Mutational analysis of an antibody Fv designed against a Clostridium HNH domain-containing protein

The target is an HNH domain-containing protein from Clostridium, with the sequence: MPVYRKCTECGNKISLGSLCKCEEEKRRRTYKVYKTKRLQDSQERERQRFYSNKFWLNLSEEVKKDFFGMCLMCWNNELDISSQYTHHIQTTKERFDLRLCKENLVPLCDSCHKQVHKLMDKSHIEKINIQKKLKELSIKFKEEFY

The starting Fv, numbered sequentially along each of its VH and VL chains, is: VH: EVQLQQSGPELVQPGASVKISCKTSGYTFTSYRMHWVKQSHGKSLEWIGGINPGNGETSYKQSFKDKATLTVDKSSSTAYMELNSLTSEDSAVYYCATETGEYWGQGTLVTVSA VL: DILLTQSPAILSVSPGERVSFSCRASQSVDMNLHWFQQRINGSPRLLIEYAIFRESGIPSRFSGSGSGTDFTLTINSVESEDIADYYCQQRDDSPQTFGSGTKLEIK

Predicted starting complex, target first:
């Protein structure tokens, strides 16, 4: 005697022990989400290890000294504001291979650092624009002083 | 040197259409979005829309969606804006500009005669 | 649409004076606020990008400040060539919008 149940997604009558196409698709989507999350968690742990690493901490301070302890964006406005962070122009999420490249590093004060991240998170277009601007500004600083 | 050279002034009758060109040189045309801006006499600037020359994707301010049509010709590195069903309210100077506003055309005066 | 309110509509100053242009956004645009100069019969010219970044070739007497909703363009010592209309623009939210402008006059 065949026994039937209703699909949890579309409500169609299906054989007991079988999956509806809708249920199969939900399983695939659920698995993709789970797999993606596990990968993201592993990548985030690697980035966290990088930021606590002694080589990074020493490089970060060296970059700040290379810019005379100033926030690069504030320098552009003729303000002498101390840098607090060494910012990756291209982020470690997008270009982990550039994490120790000095040409990819600029010092920023807390306020400018927060604002740059807001722009980078706003849209891809704004991220590319601010990254270009920071690169140009870094080159301008080096041309003026080195 | 980057240049955006627009077509010359247009004097047109109400109900007509006009097509303004913006010929570019000195940069990679397909790498940057092109924007169009309206400036009525004595008034501020008003964004009309933009186009990605690489794939032809357009965006428009809602009020211009049925008024303006943006196109490009990659082979000549030229952007176009067509304005249809012209009225006196459309009399203005129209500019093309690169996305960030770093480079602007010289403007094209459109006059819709009564 | 984000409304940008510029004040005052007209600034009349003597050469050498410091002048400030105000732009207020109807909602936060973070630092996605830009300043343009337009001389009579000229095209707009980008002065300041992202509220504070002076464009290449712009004299150092021009500076920008602010974030969020309140922004200022400053000319430390006005010169006769600075006679122009000044506009702020946001591109934080679509559609991009411009302020109504401030006209700079020399007394």
């Amino acid at each position: 005697m065949p026994v039937y149940r209703k699909c949890t997604e579309c409500g169609n009558k299906i054989s007991l022990g079988s999956l509806c196409k809708c249920e199969e698709e939900k399983r695939r989507r659920t698995y993709k989400v789970y797999k993606t999350k596990r990968l993201q968690d592993s990548q985030e742990r690697e980035r966290q290890r990088f930021y606590s690493n002694k080589f990074w901490l020493n490089l970060s301070e060296e970059v700040k000294k290379d810019f005379f302890g100033m926030c690069l964006m504030c320098w552009n406005n003729e303000l002498d504001i101390s840098s607090q962070y060494t910012h990756h122009i291209q982020t470690t999420k997008e270009r982990f291979d550039l994490r120790l490249c000095k040409e990819n590093l600029v010092p920023l004060c807390d306020s400018c650092h927060k604002q740059v991240h807001k722009l980078m998170d706003k849209s891809h277009i704004e991220k590319i624009n601010i990254q270009k601007k920071l690169k140009e500004l870094s080159i301008k600083f080096k041309e003026e002083f080195y | 040197e980057v240049q955006l050279q627009q077509s010359g002034p247009e004097l047109v009758q109400p109900g007509a259409s006009v097509k303004i060109s913006c010929k570019t040189s000195g940069y990679t045309f397909t790498s940057y979005r092109m924007h169009w801006v309206k400036q009525s006499h004595g008034k501020s600037l008003e964004w009309i829309g933009g186009i990605n020359p690489g794939n032809g994707e357009t965006s428009y301010k809602q009020s211009f969606k049925d008024k303006a049509t943006l196109t490009v010709d990659k082979s000549s590195s030229t952007a176009y804006m067509e304005l249809n069903s012209l009225t006196s309210e459309d009399s203005a100077v129209y500019y093309c500009a690169t996305e960030t506003g770093e480079y602007w055309g010289q403007g094209t005066l459109v006059t819709v005669s009564a | 649409d984000i409304l940008l309110t510029q004040s005052p509509a007209i600034l009349s100053v003597s050469p050498g004076e410091r002048v400030s242009f105000s732009c207020r956004a109807s909602q936060s645009v973070d630092m996605n606020l830009h300043w343009f100069q337009q001389r009579i019969n000229g095209s707009p010219r980008l002065l300041i990008e992202y509220a504070i970044f002076r464009e290449s070739g712009i004299p150092s007497r021009f500076s920008g400040s602010g974030s969020g909703t309140d922004f200022t363009l400053t000319i430390n010592s006005v010169e006769s060539e600075d006679i122009a209309d000044y506009y702020c623009q946001q591109r934080d939210d679509s559609p991009q919008t411009f302020g109504s402008g401030t006209k700079l006059e020399i007394k």

All structures and changes in binding described here are computed predictions rather than measurements.

(1) The mutation of VL asparagine 32 to leucine, in CDR-L1, is computed to be favorable relative to the starting design. The asparagine rests against target Leu119 and hydrogen bonds to Glu126. Leucine gives up that bond but packs against target Leu119, Lys122 and Glu126, suggesting that this patch rewards nonpolar contact, including with the carbon portions of charged side chains. Elsewhere, VH Glu102 gains a salt bridge to target Lys132, and VL Glu49 a hydrogen bond to target Asn129. This variant becomes the running best.

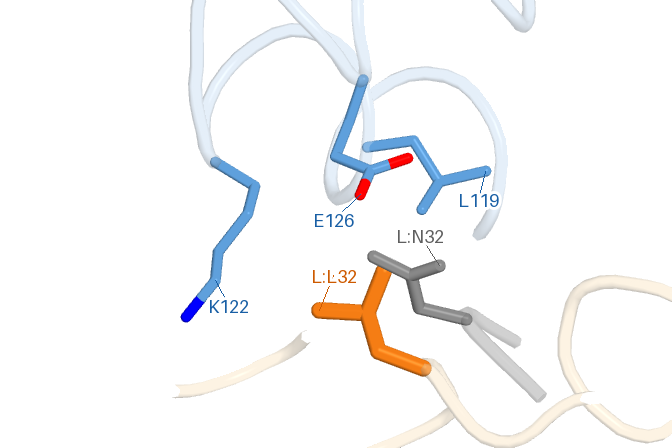
VL asparagine 32 to leucine, with the old side chain in gray, the new one in orange, and target Leu119, Lys122 and Glu126 in blue. Each close-up shows one of several predicted models, with close polar atoms joined by dashes; some don't hold up in repeat predictions, and the text doesn't count them.

(2) Changing VL arginine 54 to lysine, in CDR-L2, is computed to be neutral and is not carried forward. The backbone hydrogen bond to target Asn76 survives, but the arginine's additional bond to that residue and its salt bridge to target Glu78 disappear. VL Asp30 gains packing against target Lys118, while VL Asp92 loses a backbone hydrogen bond to target Lys122. The arginine's side-chain contacts appear to be dispensable.

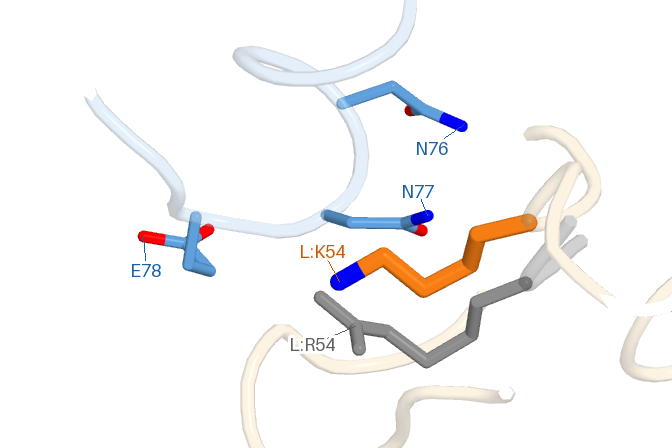
VL arginine 54 to lysine, beside target Asn76, Asn77 and Glu78.

(3) A variant combining VH tyrosine 32 to valine, VL glutamate 55 to arginine and VL aspartate 92 to proline is computed to be strongly unfavorable. In the running best, the tyrosine packs against and hydrogen bonds to target Lys132, while the glutamate and aspartate form salt bridges with target Lys133 and Lys122, respectively. The variant cannot be placed reliably on the target. Each mutation removes a lysine's partner, so any could contribute.

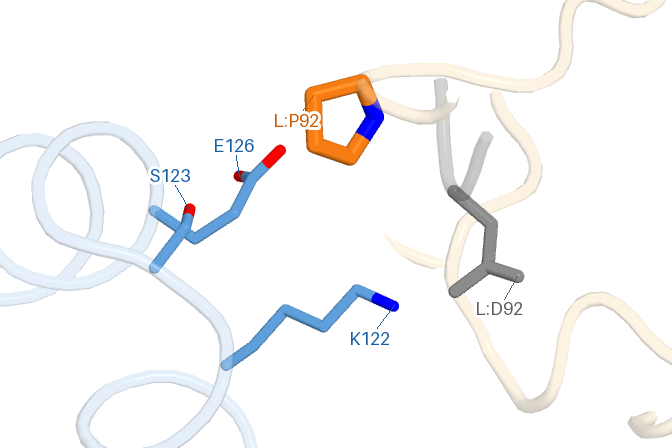
VL aspartate 92 to proline, overlaid on the earlier design's pose, with target Lys122, Ser123 and Glu126.

(4) Within CDR-L2, VL tyrosine 50 to aspartate, isoleucine 52 to proline and phenylalanine 53 to tryptophan are together computed to be highly unfavorable, and no clear binding mode emerges. The original aromatic rings cover a largely nonpolar target surface that includes Leu119, Ile130 and Leu137, and the isoleucine's backbone hydrogen bonds to target Asn77. A buried charge, a constrained backbone and an oversized ring are all plausible causes.

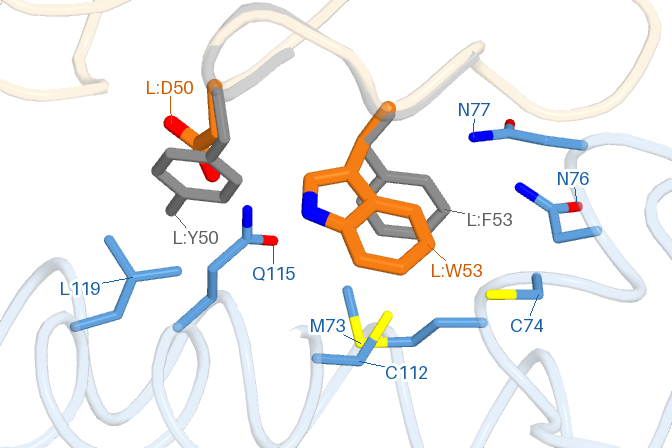
VL tyrosine 50 to aspartate and phenylalanine 53 to tryptophan, overlaid on the earlier pose, near target Met73, Asn76, Asn77 and Leu119.

(5) VH threonine 100 to serine, in CDR-H3, is computed to be strongly unfavorable. The threonine lies against target Asn129, whereas with serine the position of the Fv becomes uncertain. The missing methyl group may support packing or loop shape, but so modest a contact does not explain the size of the loss.

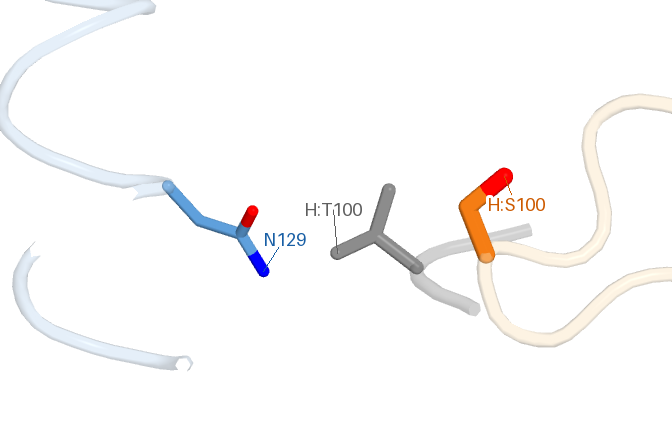
VH threonine 100 to serine, next to target Asn129.

(6) Introduced together, VH arginine 33 to tryptophan, VL glutamate 55 to leucine and VL aspartate 92 to lysine are computed to be very unfavorable. The arginine only grazes target Ile125, but the acidic residues pair with target Lys133 and Lys122. No dependable complex is obtained, perhaps because those salt bridges are removed and a positive charge would now face Lys122.

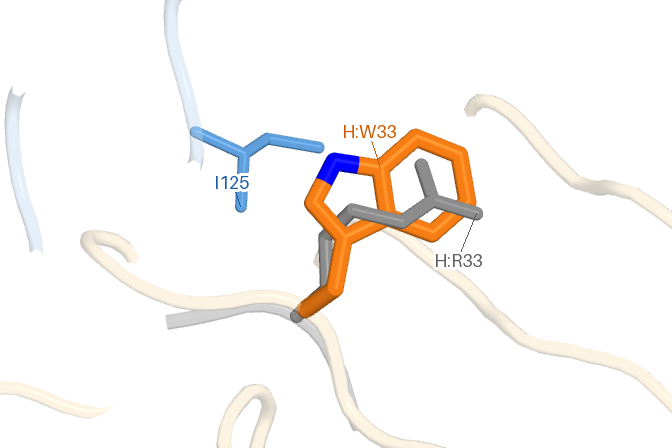
VH arginine 33 to tryptophan, overlaid on the earlier pose, with target Ile125.

(7) The combination of VH glycine 101 to leucine, VL glutamate 49 to asparagine and VL tyrosine 50 to leucine is computed to be favorable and becomes the running best. VH residue 101 has no persistent target contact in either form. At VL framework position 49, asparagine keeps the hydrogen bond to target Asn129 and replaces a salt bridge to Lys133 with packing. VL Leu50 loses the tyrosine's hydrogen bonds to target Glu126 and Asn129 but sits against Leu119, Asn129 and Ile130. An aliphatic group may suit this surface better, although this variant does not separate the mutations' contributions.

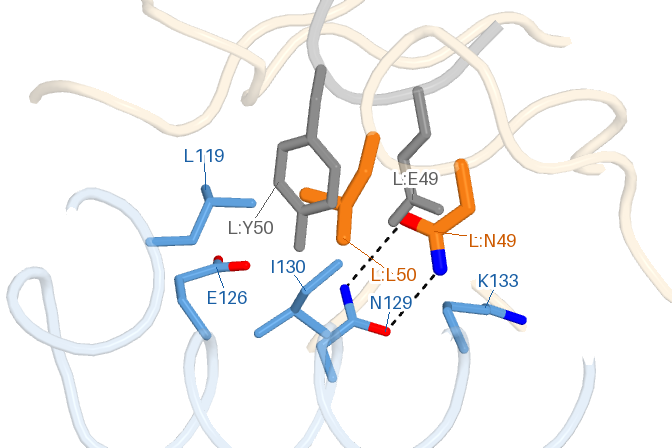
VL tyrosine 50 to leucine and glutamate 49 to asparagine, among target Leu119, Glu126, Asn129, Ile130 and Lys133.

(8) VH asparagine 52 to tyrosine, with VL leucine 50 to tyrosine and glutamate 55 to leucine, is computed to be strongly unfavorable, leaving the binding geometry unresolved. VH Asn52, in CDR-H2, has no lasting target contact to lose. The likelier causes are altered packing against target Leu119 and Ile130 at VL position 50, or removal of the salt bridge from VL Glu55 to target Lys133.

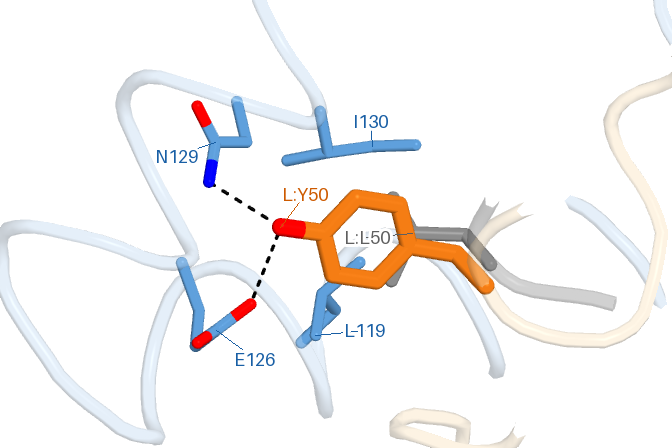
VL leucine 50 to tyrosine, facing target Leu119, Glu126, Asn129 and Ile130.

(9) Mutating VL aspartate 30 to arginine, arginine 54 to tryptophan and aspartate 92 to tyrosine is computed to be highly unfavorable. In the running best, the aspartates pair with target Lys118 and Lys122, while VL Arg54 now lies near the like charge of target Lys140. The variant has no well-defined placement. Any relief of repulsion is presumably outweighed by the lost salt bridges or the added bulk.

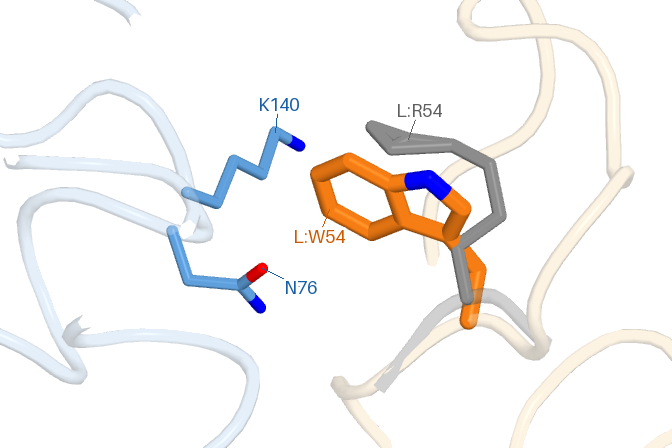
VL arginine 54 to tryptophan, overlaid on the earlier pose, with target Asn76 and Lys140.

(10) For VH tyrosine 32 to leucine, VL asparagine 49 to histidine and VL phenylalanine 53 to serine, the joint effect is computed to be very unfavorable. The tyrosine has no stable contact at this stage, but the asparagine bonds to target Asn129 and the phenylalanine covers target Met73, Ile130 and Lys133. The new complex is too uncertain to interpret, though serine would be expected to leave that nonpolar surface poorly covered.

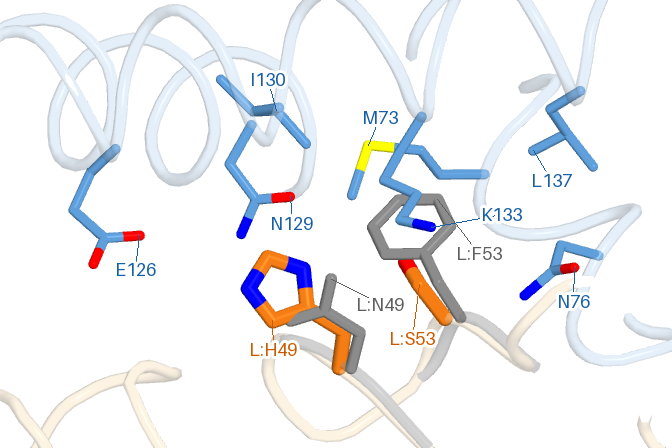
VL asparagine 49 to histidine and phenylalanine 53 to serine, overlaid on the earlier pose, near target Met73, Asn129, Ile130 and Lys133.

(11) In CDR-L3, VL arginine 91 to proline is computed to be strongly unfavorable. The arginine forms a salt bridge with target Glu126, which proline scarcely reaches. Neighboring VL Asp92 also loses its backbone hydrogen bond to target Lys122, so the cost probably reflects both the missing charge and a disturbed loop.

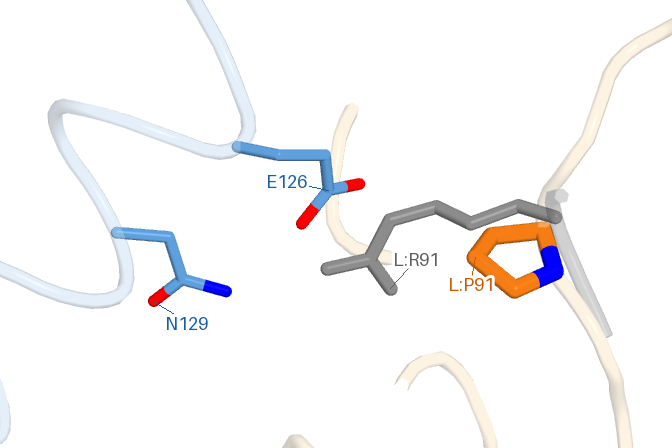
VL arginine 91 to proline, with target Glu126 and Asn129.

(12) Pairing VH methionine 34 to valine with VL arginine 54 to glutamine is computed to be favorable, and both are carried into the running best. Neither new residue contacts the target consistently. Glutamine removes the positive charge near target Lys140, which may ease repulsion. VH Thr100 also gains packing against target Ile125, possibly through an indirect effect of the CDR-H1 valine, so neither mutation can be credited alone.

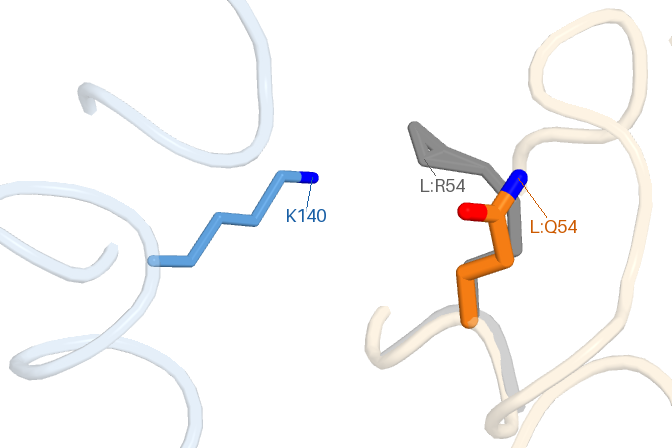
VL arginine 54 to glutamine, with target Lys140.

(13) On its own, VL glutamate 55 to arginine is computed to be highly unfavorable. The glutamate's salt bridge to target Lys133 can no longer form, and the Fv finds no convincing orientation. Charge reversal is a likely cause, and loss of this pairing may also have contributed in variants 3, 6 and 8.

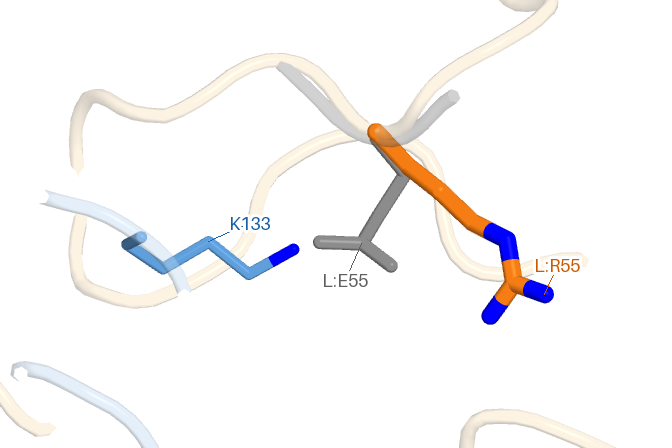
VL glutamate 55 to arginine, overlaid on the earlier pose, with target Lys133.

(14) The mutation of VL leucine 32 to glycine is computed to be strongly unfavorable. Packing against target Leu119, Lys122 and Glu126 dwindles to glancing contact with Leu119 and Glu126. VH Thr100 also leaves target Ile125, and VL Asp92 loses its backbone bond to target Lys122. New polar contacts, from VL Ser28 and Asp30 to target Lys122 and from VL His34 to target Glu126, apparently cannot replace the leucine's nonpolar bulk.

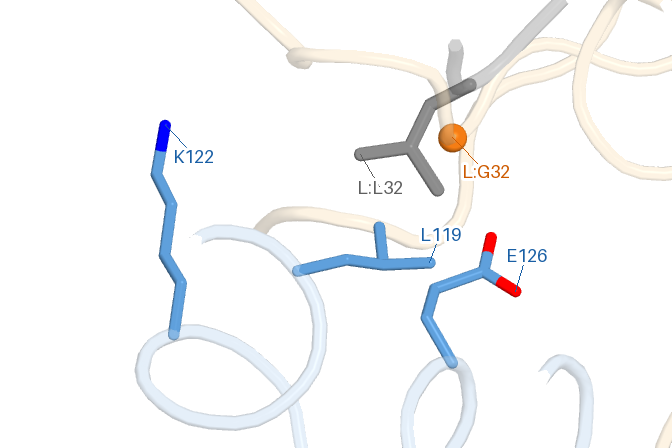
VL leucine 32 to glycine, beside target Leu119, Lys122 and Glu126.

(15) A variant carrying VL aspartate 30 to asparagine, leucine 50 to threonine and aspartate 92 to valine is computed to be very unfavorable and yields no trustworthy complex. It neutralizes the partners of target Lys118 and Lys122 and shortens the side chain lying against target Leu119, Asn129 and Ile130. Charge pairing and packing may both suffer.

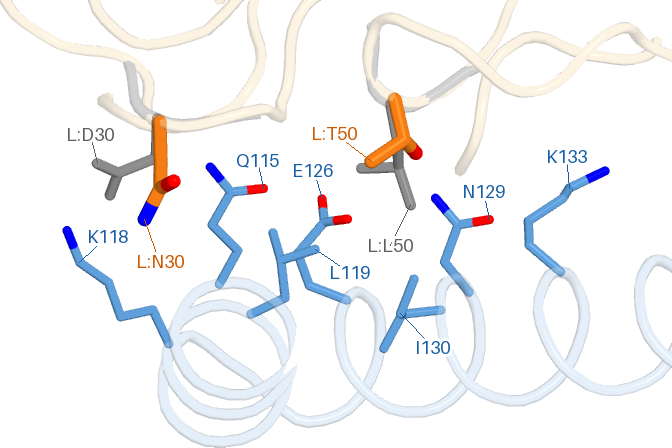
VL leucine 50 to threonine and aspartate 30 to asparagine, overlaid on the earlier pose, near target Lys118, Leu119, Asn129 and Ile130.

(16) Together, VL methionine 31 to tyrosine, leucine 32 to isoleucine and leucine 50 to histidine are computed to be highly unfavorable. The original residues all meet target Leu119, and the methionine also reaches target Met73 and Gln115. The variant's arrangement is uncertain, but rigid rings and a differently branched side chain may fit this cluster poorly.

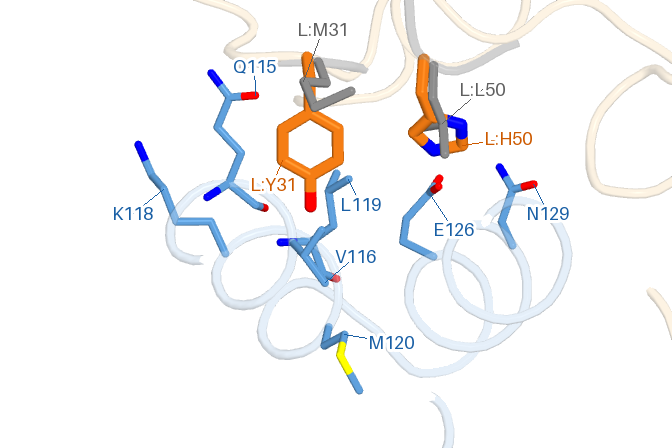
VL methionine 31 to tyrosine and leucine 50 to histidine, overlaid on the earlier pose, near target Gln115, Leu119, Glu126 and Asn129.

(17) Made alone, VL leucine 50 to tyrosine is computed to be strongly unfavorable. Tyrosine recovers its hydrogen bonds to target Glu126 and Asn129 but lacks the leucine's contact with Ile130. VL Asn49 loses its bond to target Asn129, and VH Thr100 its packing against target Ile125. This isolates a preference for leucine in the present background and suggests that fit matters more here than added hydrogen bonds.

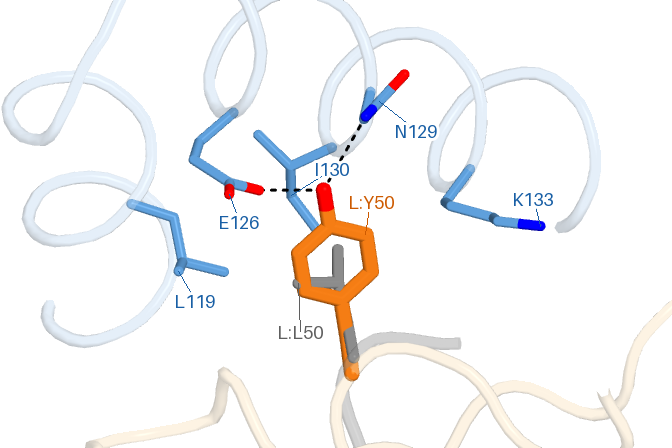
VL leucine 50 to tyrosine, among target Leu119, Glu126, Asn129, Ile130 and Lys133.

The best design overall is variant 12, which is computed to be far more favorable than the start, with an interface predicted at moderate confidence. It differs from the start by VH Val34 and Leu101 and VL Leu32, Asn49, Leu50 and Gln54, giving the sequence: VH: EVQLQQSGPELVQPGASVKISCKTSGYTFTSYRVHWVKQSHGKSLEWIGGINPGNGETSYKQSFKDKATLTVDKSSSTAYMELNSLTSEDSAVYYCATETLEYWGQGTLVTVSA VL: DILLTQSPAILSVSPGERVSFSCRASQSVDMLLHWFQQRINGSPRLLINLAIFQESGIPSRFSGSGSGTDFTLTINSVESEDIADYYCQQRDDSPQTFGSGTKLEIK

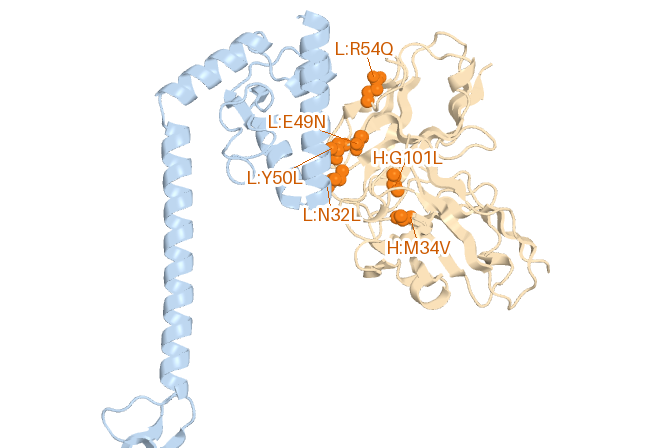
The final complex, with the target in pale blue, the Fv in pale orange and the side chains that differ from the start as orange spheres.

Against this helical site, the predictions favor a nonpolar center supplied mainly by VL. Met31, Leu32, Leu50 and Phe53 of that chain cover target Met73, Leu119 and Ile130. The evidence is clearest for leucine, which is preferred to asparagine and glycine at VL position 32 and to tyrosine at VL position 50. Alongside them, VL Asn49 offers a hydrogen bond to target Asn129, and VH Tyr32, Glu99 and Thr100 lie against target Ile125, with threonine preferred to serine.

Around this center, the predictions favor complementary charges. VL Asp30, Asp92 and Glu55 and VH Glu102 meet target Lys118, Lys122, Lys133 and Lys132, respectively, and VL Arg91 meets target Glu126. Single mutations support VL Glu55 and Arg91, whereas the case for the aspartates, and for a neutral glutamine at VL position 54, rests on combined variants. The changes to avoid, on these predictions, are positive charges facing the target's lysines, proline in the contacting loops, and the exchange of well-fitted leucines for additional polar contacts.